User: The target is a bacterial N-acetyltransferase with this sequence: MIHESAIIDLGAEIHPDAKIWHFVHVCAGAKVAERVVLGQNVYVGPGVEIGAGTRVQNNVSVYEGVCLEDEVFVGPSVVFTNVKFPRAHVSRRHQFGKTVVRRGATIGANATIVCGVEIGEFSMVGAGAVVTKDVPPYALVIGVPAQVVGRMCECGVPLDGEHCPECAKS

The starting design is a 65-residue minibinder: SNTERWLPLFEKFAQAFQRWVNRGRSELNKASAKENKERAQRTMAIGQTFYDMFAALAKMMEAEM

Folding the sequences together gives this model.
């Protein structure tokens, strides 16, 4: 379902199971996978790939150079800063670190993600955090600048030290 | 649907962080050294932060159609 107020540029690839809400703009070459939801006023830049089941909440711009893997949650008003000064180079360019949000990561409302970082799989970024460095898989980060304050078990509960209180508890 | 997948996940996360807060409170009650009390308080504050975040996200998902 694509809301009538959304603007879908020619050459955008949107899976029929995706839901695209009011005032969304999806640029040419963008790929929006199955079961994705793009909230109101979301921008999806040229060639951006958004993986299956991902939800991008209202008022988020997913600029060119950002990749969202499967089952990611991007909270409302999250800011991706995509300052790619090598983009001004029109000749062949070296590979730069892109911003990648790995499978299962959650980014809380109003967080800022500085470009060139990897947000590790199943990590959680606290609301309002400013992420300036890679976030390890399963890490819990908060603050300005964001710092690791804990880790999650794969089962979905926070670890107690290195031990999951619910999984291999015996 | 997407909403039906995210809502129970956020409710589960909120419950998990409530348990984190409860454990931190227990450690605070047992602590006598200042540094141990402050560590327990930080743990509770971190747990409360993520609890509040996921509780709010759950309410937001629930309010959407």
């Amino acid at each position: 379902m694509i809301h009538e107020s959304a603007i879908i540029d020619l050459g955008a690839e949107i899976h029929p199971d995706a839901k695209i809400w009011h005032f969304v703009h999806v640029c040419a070459g963008a790929k929006v996978a199955e079961r994705v939801v793009l909230g109101q006023n979301v921008y999806v830049g040229p060639g951006v790939e958004i993986g299956a089941g991902t939800r991008v909440q209202n008022n988020v711009s997913v600029y060119e150079g950002v990749c969202l893997e499967d089952e990611v949650f991007v909270g409302p008003s999250v800011v991706f800063t995509n300052v790619k000064f090598p983009r001004a180079h029109v000749s062949r360019r070296h590979q730069f670190g892109k911003t990648v949000v790995r499978r299962g990561a959650t980014i809380g409302a109003n967080a800022t993600i500085v470009c060139g970082v990897e947000i590790g799989e199943f990590s959680m970024v606290g609301a309002g955090a400013v992420v300036t460095k890679d976030v390890p898989p399963y890490a819990l980060v908060i603050g300005v600048p964001a710092q690791v304050v804990g880790r999650m078990c794969e089962c979905g509960v926070p670890l107690d030290g290195e031990h999951c209180p619910e999984c291999a508890k015996s | 649907s997407n909403t039906e997948r995210w809502l129970p996940l956020f409710e589960k996360f909120a419950q998990a962080f409530q348990r984190w807060v409860n454990r931190g409170r227990s450690e605070l009650n047992k602590a006598s050294a200042k540094e141990n009390k402050e560590r327990a308080q930080r743990t509770m504050a971190i747990g409360q932060t993520f609890y509040d975040m996921f509780a709010a996200l759950a309410k937001m998902m629930e309010a959407e159609m």

Where do they meet?

Expert: Two binder helices lie across the target's strands and loops. At one end are the target's Arg35, Arg55, Glu71 and Phe73. The middle is largely nonpolar, with Met124, Leu140, Ile142 and Met152 beside Gly108 and Gly126. At the other end runs a loop carrying Pro158, Asp160 and Glu166. All structures and binding outcomes here are computed predictions, not measurements.

User: What happens with leucine in place of the binder's Phe50?

Expert: Phe50, on the second helix, rests against the target's Met124, Gly126, Leu140 and Ile142. The predicted effect is strongly negative, and no reliable binding pose emerges. Leucine is also hydrophobic, but probably cannot cover this patch as a broad, flat ring does.

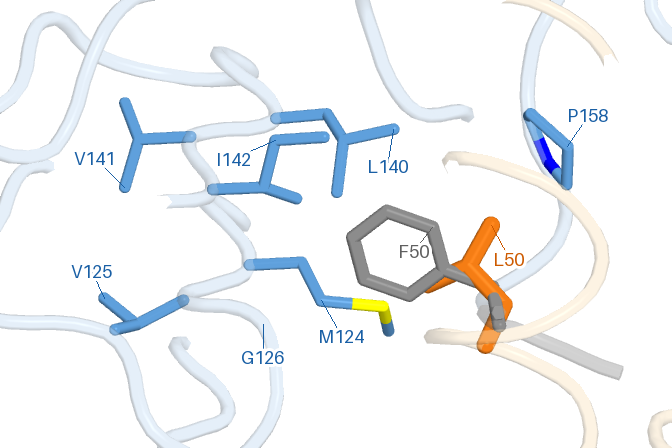
Leucine in place of Phe50 near the target's Met124, Gly126, Leu140 and Ile142, with the old side chain gray, the new one orange and target residues blue. Dashes in these pictures mark polar contacts in a single prediction; the text goes by what most predictions agree on, which may be fewer bonds.

User: And valine in place of Arg23?

Expert: Arg23, on the binder's first helix, only grazes the target's Pro165. The candidate is disfavored by the calculation. Valine makes no consistent contact, and so small a loss explains little, though a positive charge may be useful near this acidic target loop.

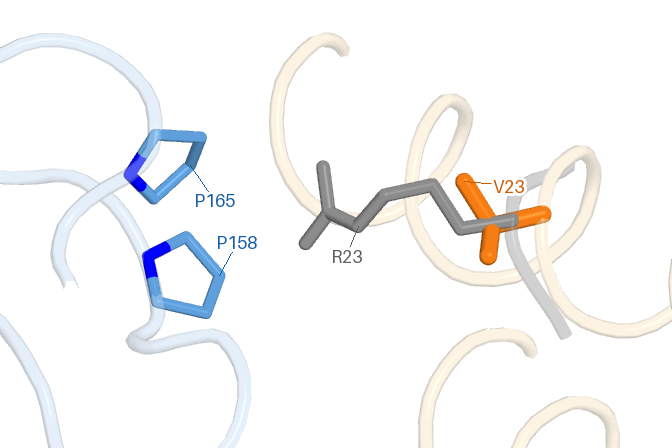
Valine in place of Arg23, with the target's Pro158 and Pro165.

User: What about tyrosine in place of Phe13?

Expert: This first-helix ring lies against the target's Met124, Met152 and Gly156. The predicted effect is positive, making this candidate the current lead. Tyrosine keeps the same partners, so the contacts do not reveal why its hydroxyl helps.

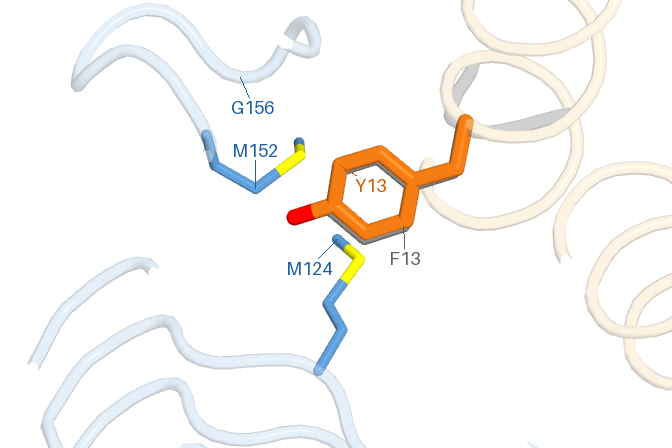
Tyrosine in place of Phe13, with the target's Met124, Met152 and Gly156.

User: How does phenylalanine in place of Leu57 fare?

Expert: Leu57, on the second helix, touches the target's Phe73. The edit is favored by the calculation and joins Tyr13 in the current lead. The ring still meets Phe73 and also reaches the target's Gly75, Thr106 and Gly108. Glycines leave backbone exposed for a flat side chain to cover, which likely outweighs the contacts lost elsewhere with the target's Arg55, Gln57 and Ala127.

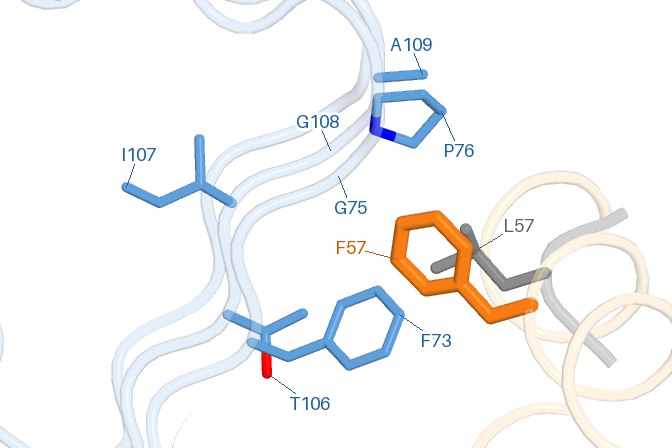
Phenylalanine in place of Leu57, with target residues including Phe73, Gly75, Thr106 and Gly108.

User: What does alanine in place of Phe17 do?

Expert: Phe17 extends from the first helix to the target's Met124, Leu140, Met152 and Pro158. The candidate is heavily disfavored by the calculation, with no dependable pose. A methyl group presumably leaves most of that hydrophobic space empty.

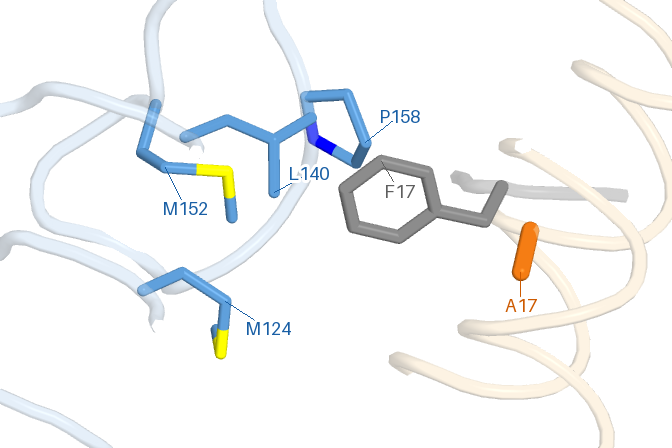
Alanine in place of Phe17, with the target's Met124, Leu140, Met152 and Pro158.

User: And lysine in place of Thr43?

Expert: Thr43, on the second helix, has no lasting contact with the target. Here the predicted effect is positive, and the current lead takes on Lys43. It forms a salt bridge with the target's Asp160, probably because it has the length and charge that threonine lacks. The binder's Trp20 also trades the target's Leu140 for Leu159 and Asp160, while binder Arg23 settles against Pro165.

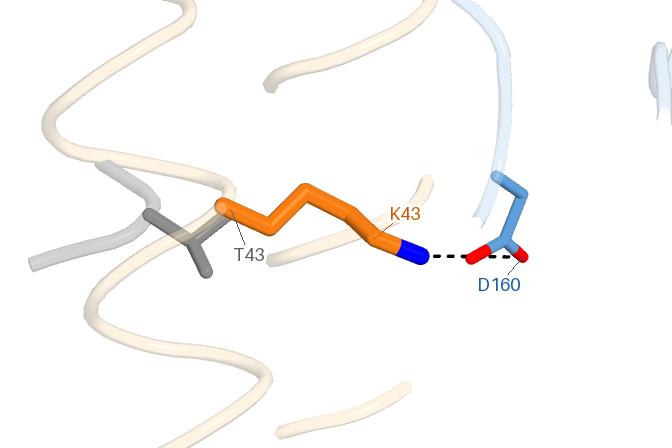
Lysine in place of Thr43, with the target's Asp160.

User: What about leucine in place of Phe17?

Expert: In the current lead, that ring still sits among the target's Met124, Leu140, Met152 and Pro158. The predicted effect is sharply negative, and the binder cannot be placed with confidence. Taken with alanine, this suggests that the site needs the ring's size and shape as well as its hydrophobicity.

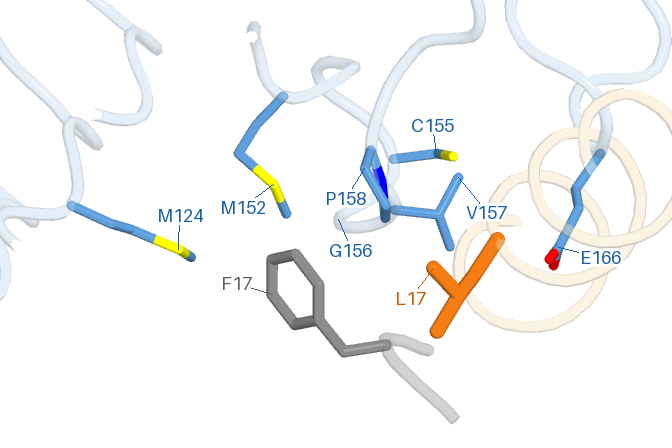
Leucine in place of Phe17, overlaid on the earlier design's pose, with target residues including Met124, Met152 and Pro158.

User: How about glutamine in place of Arg5?

Expert: Early in the first helix, Arg5 forms a salt bridge with the target's Glu71 but sits near the like-charged target Arg35. The predicted effect is neutral, so the current lead stands. Glutamine gives up the bridge and hydrogen-bonds to Arg35. Losing both an attraction and a repulsion may roughly balance out.

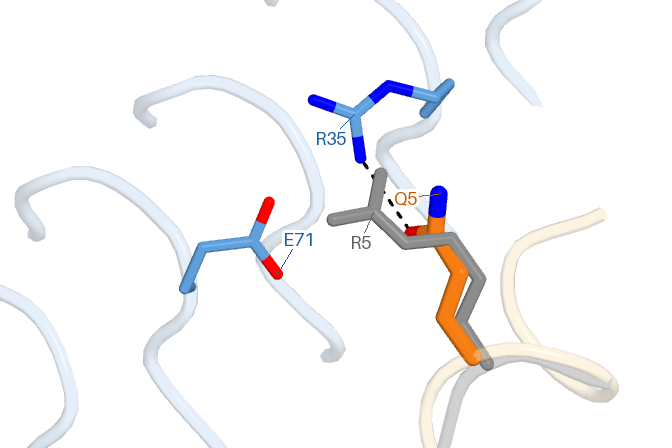
Glutamine in place of Arg5, with the target's Arg35 and Glu71.

User: And methionine in place of Trp20?

Expert: Trp20, on the first helix, leans on the target's Pro158, Leu159 and Asp160. This candidate is favored by the calculation and becomes the current lead. Methionine keeps only Pro158, while the binder's Arg23 switches its salt bridge from the target's Glu166 to Asp160. A less bulky side chain may fit more easily beside this loop, though the contacts leave the cause open.

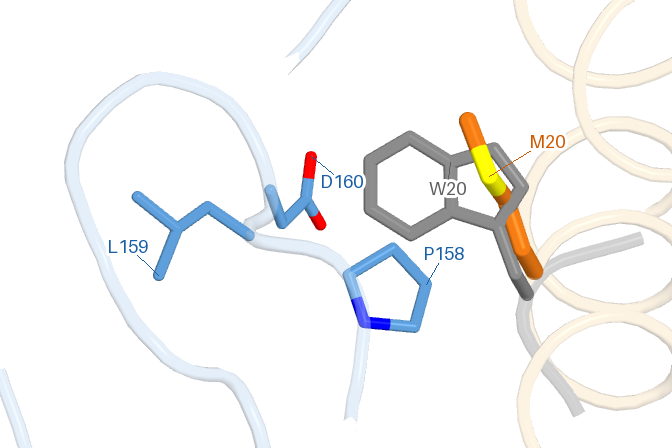
Methionine in place of Trp20, with the target's Pro158, Leu159 and Asp160.

User: What happens with histidine in place of Met61?

Expert: Late in the second helix, Met61 lies against the target's Arg55 and Phe73. The predicted effect is negative, and methionine stays. Histidine keeps those neighbors, and binder Met60 regains the target's Gln57. However, binder Asn2 loses its side-chain hydrogen bond to Arg55, and binder Phe57 loses the target's Thr106. The stiffer, more polar ring may disturb the nearby fit.

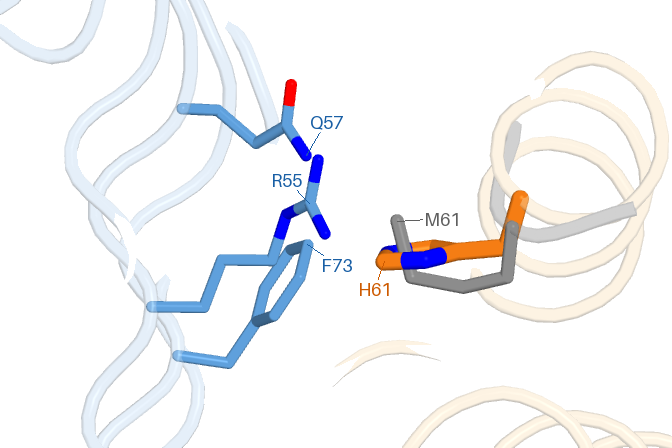
Histidine in place of Met61, with the target's Arg55, Gln57 and Phe73.

User: What about lysine in place of Arg5?

Expert: Arg5 still pairs with the target's Glu71 and brushes its Arg35. The edit is neither favored nor disfavored by the calculation, and is not carried forward. Lysine preserves both the salt bridge and the like-charge proximity. Since glutamine performs similarly, this position seems tolerant of different long polar side chains.

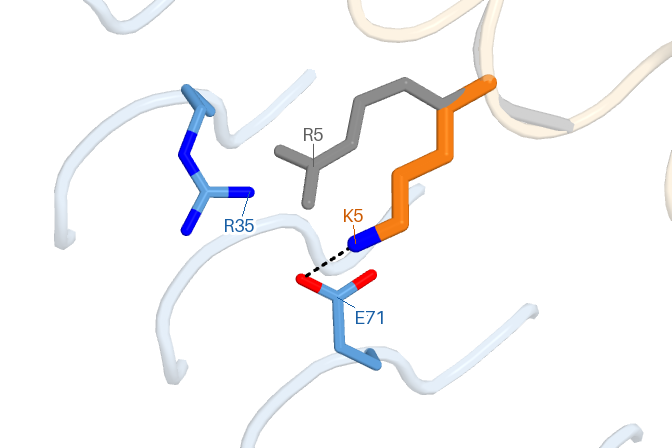
Lysine in place of Arg5, with the target's Arg35 and Glu71.

User: And lysine in place of Met53?

Expert: Met53, on the second helix, covers the target's Gly108 and Gly126. The predicted effect is large and negative, leaving no credible pose. Although the two side chains are similar in length, lysine would probably bury a charge with no acidic partner to offset it.

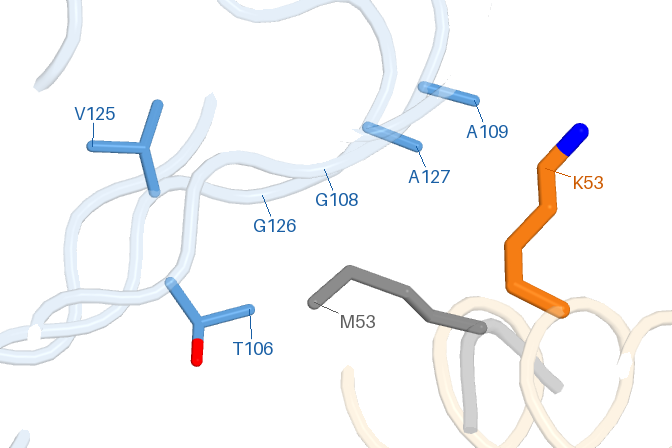
Lysine in place of Met53, with target residues including Gly108 and Gly126.

User: How does tyrosine in place of Met20 fare?

Expert: Met20 touches the target's Pro158. The calculation shows essentially no change, so the current lead keeps methionine. Tyrosine holds the same contact, while binder Arg23 loses its bridge to the target's Asp160. That bridge is therefore unlikely to explain methionine's earlier gain by itself. Being smaller than tryptophan, as both residues are, may matter more.

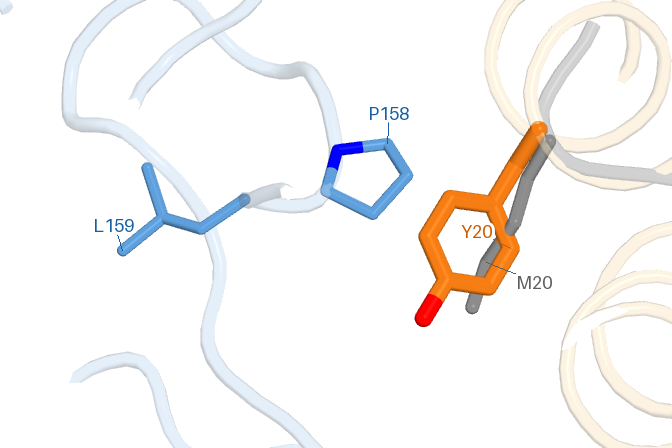
Tyrosine in place of Met20, with the target's Pro158 and Leu159.

User: What about tyrosine in place of Trp6?

Expert: Trp6, on the first helix, contacts the target's Arg55, Glu71, Val72 and Phe73, and hydrogen-bonds to the backbone of its Gly53. The predicted effect is about neutral, and Trp6 remains. Tyrosine still lies against Arg55 and Phe73, and hydrogen-bonds to the backbone at both Gly53 and Val72. The added bond may compensate for its smaller surface.

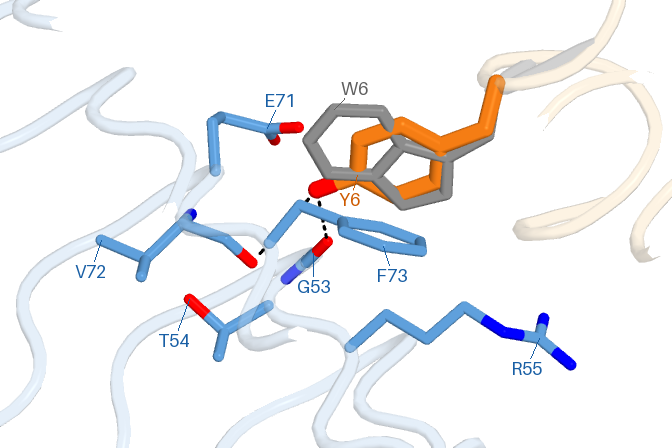
Tyrosine in place of Trp6, with target residues including Gly53, Arg55, Val72 and Phe73.

User: And tryptophan in place of Phe17?

Expert: Phe17's partners remain the target's Met124, Leu140, Met152 and Pro158. The edit is strongly disfavored by the calculation and yields no trustworthy pose. With both smaller and larger side chains faring badly, the space appears closely matched to phenylalanine.

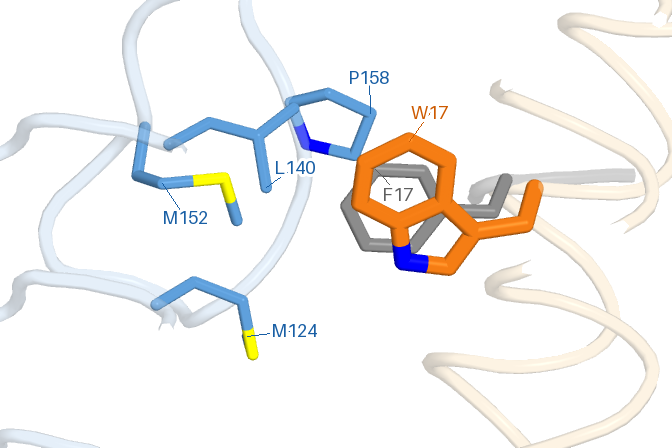
Tryptophan in place of Phe17, with the target's Met124, Leu140, Met152 and Pro158.

User: What does glutamate in place of Phe50 do?

Expert: Phe50 still spans the target's Met124, Gly126, Leu140 and Ile142. The predicted effect is steeply negative. Glutamate keeps Gly126 and hydrogen-bonds to the backbone of the target's Ala127, but leaves the large hydrophobic residues. Binder Ile46 and Met53 gain some contacts, while binder Tyr13 and Phe17 lose the target's Met152, and binder Arg23 loses Pro165. As with leucine, the missing ring is the likely problem, here compounded by a charge on a nonpolar surface.

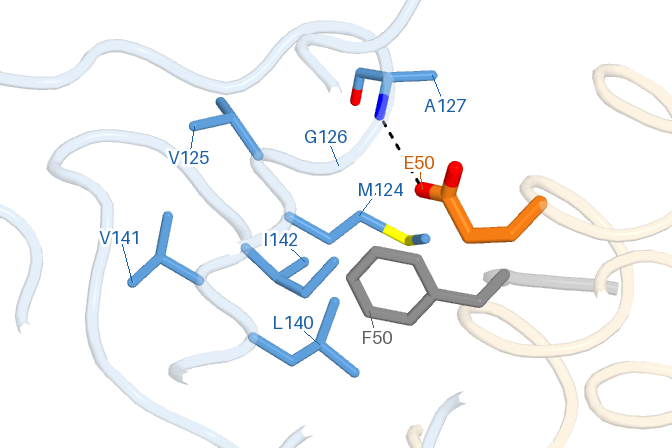
Glutamate in place of Phe50, with target residues including Met124, Gly126, Ala127, Leu140 and Ile142.

User: Which design comes out best overall?

Expert: The one combining Tyr13, Met20, Lys43 and Phe57. It is strongly favored by the calculation over the start, and its interface is predicted with confidence. Its sequence is: SNTERWLPLFEKYAQAFQRMVNRGRSELNKASAKENKERAQRKMAIGQTFYDMFAAFAKMMEAEM

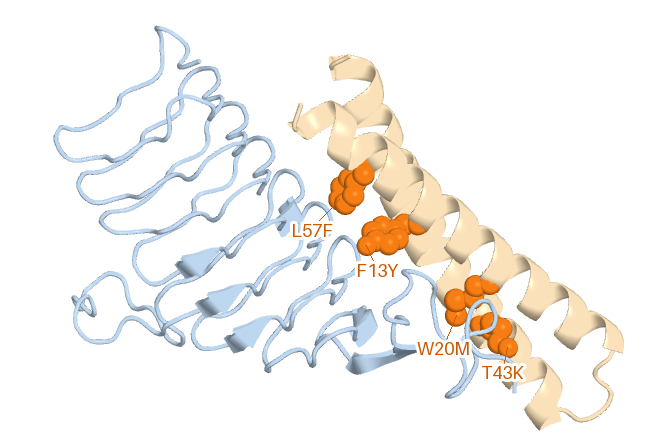
The whole final complex, with the target pale blue, the binder pale orange and the side chains that differ from the start as orange spheres.

User: So what does this target want from a binder?

Expert: The predictions favor a closely fitted hydrophobic center, with binder Phe17 and Phe50 against the target's Met124 and Leu140, and uncharged Met53 over its Gly108 and Gly126. Around that center, they prefer tyrosine at binder position 13, phenylalanine at 57 and methionine at 61.

Near the target's acidic loop, they favor binder Lys43 and Arg23, with methionine or tyrosine at position 20. At the opposite end, binder position 6 accepts tryptophan or tyrosine, and position 5 accepts arginine, lysine or glutamine.

The predictions argue against shrinking or enlarging Phe17, giving up the ring at position 50, or putting charge at 50 or 53. Valine at 23 and histidine at 61 carry smaller predicted costs, but are also best avoided.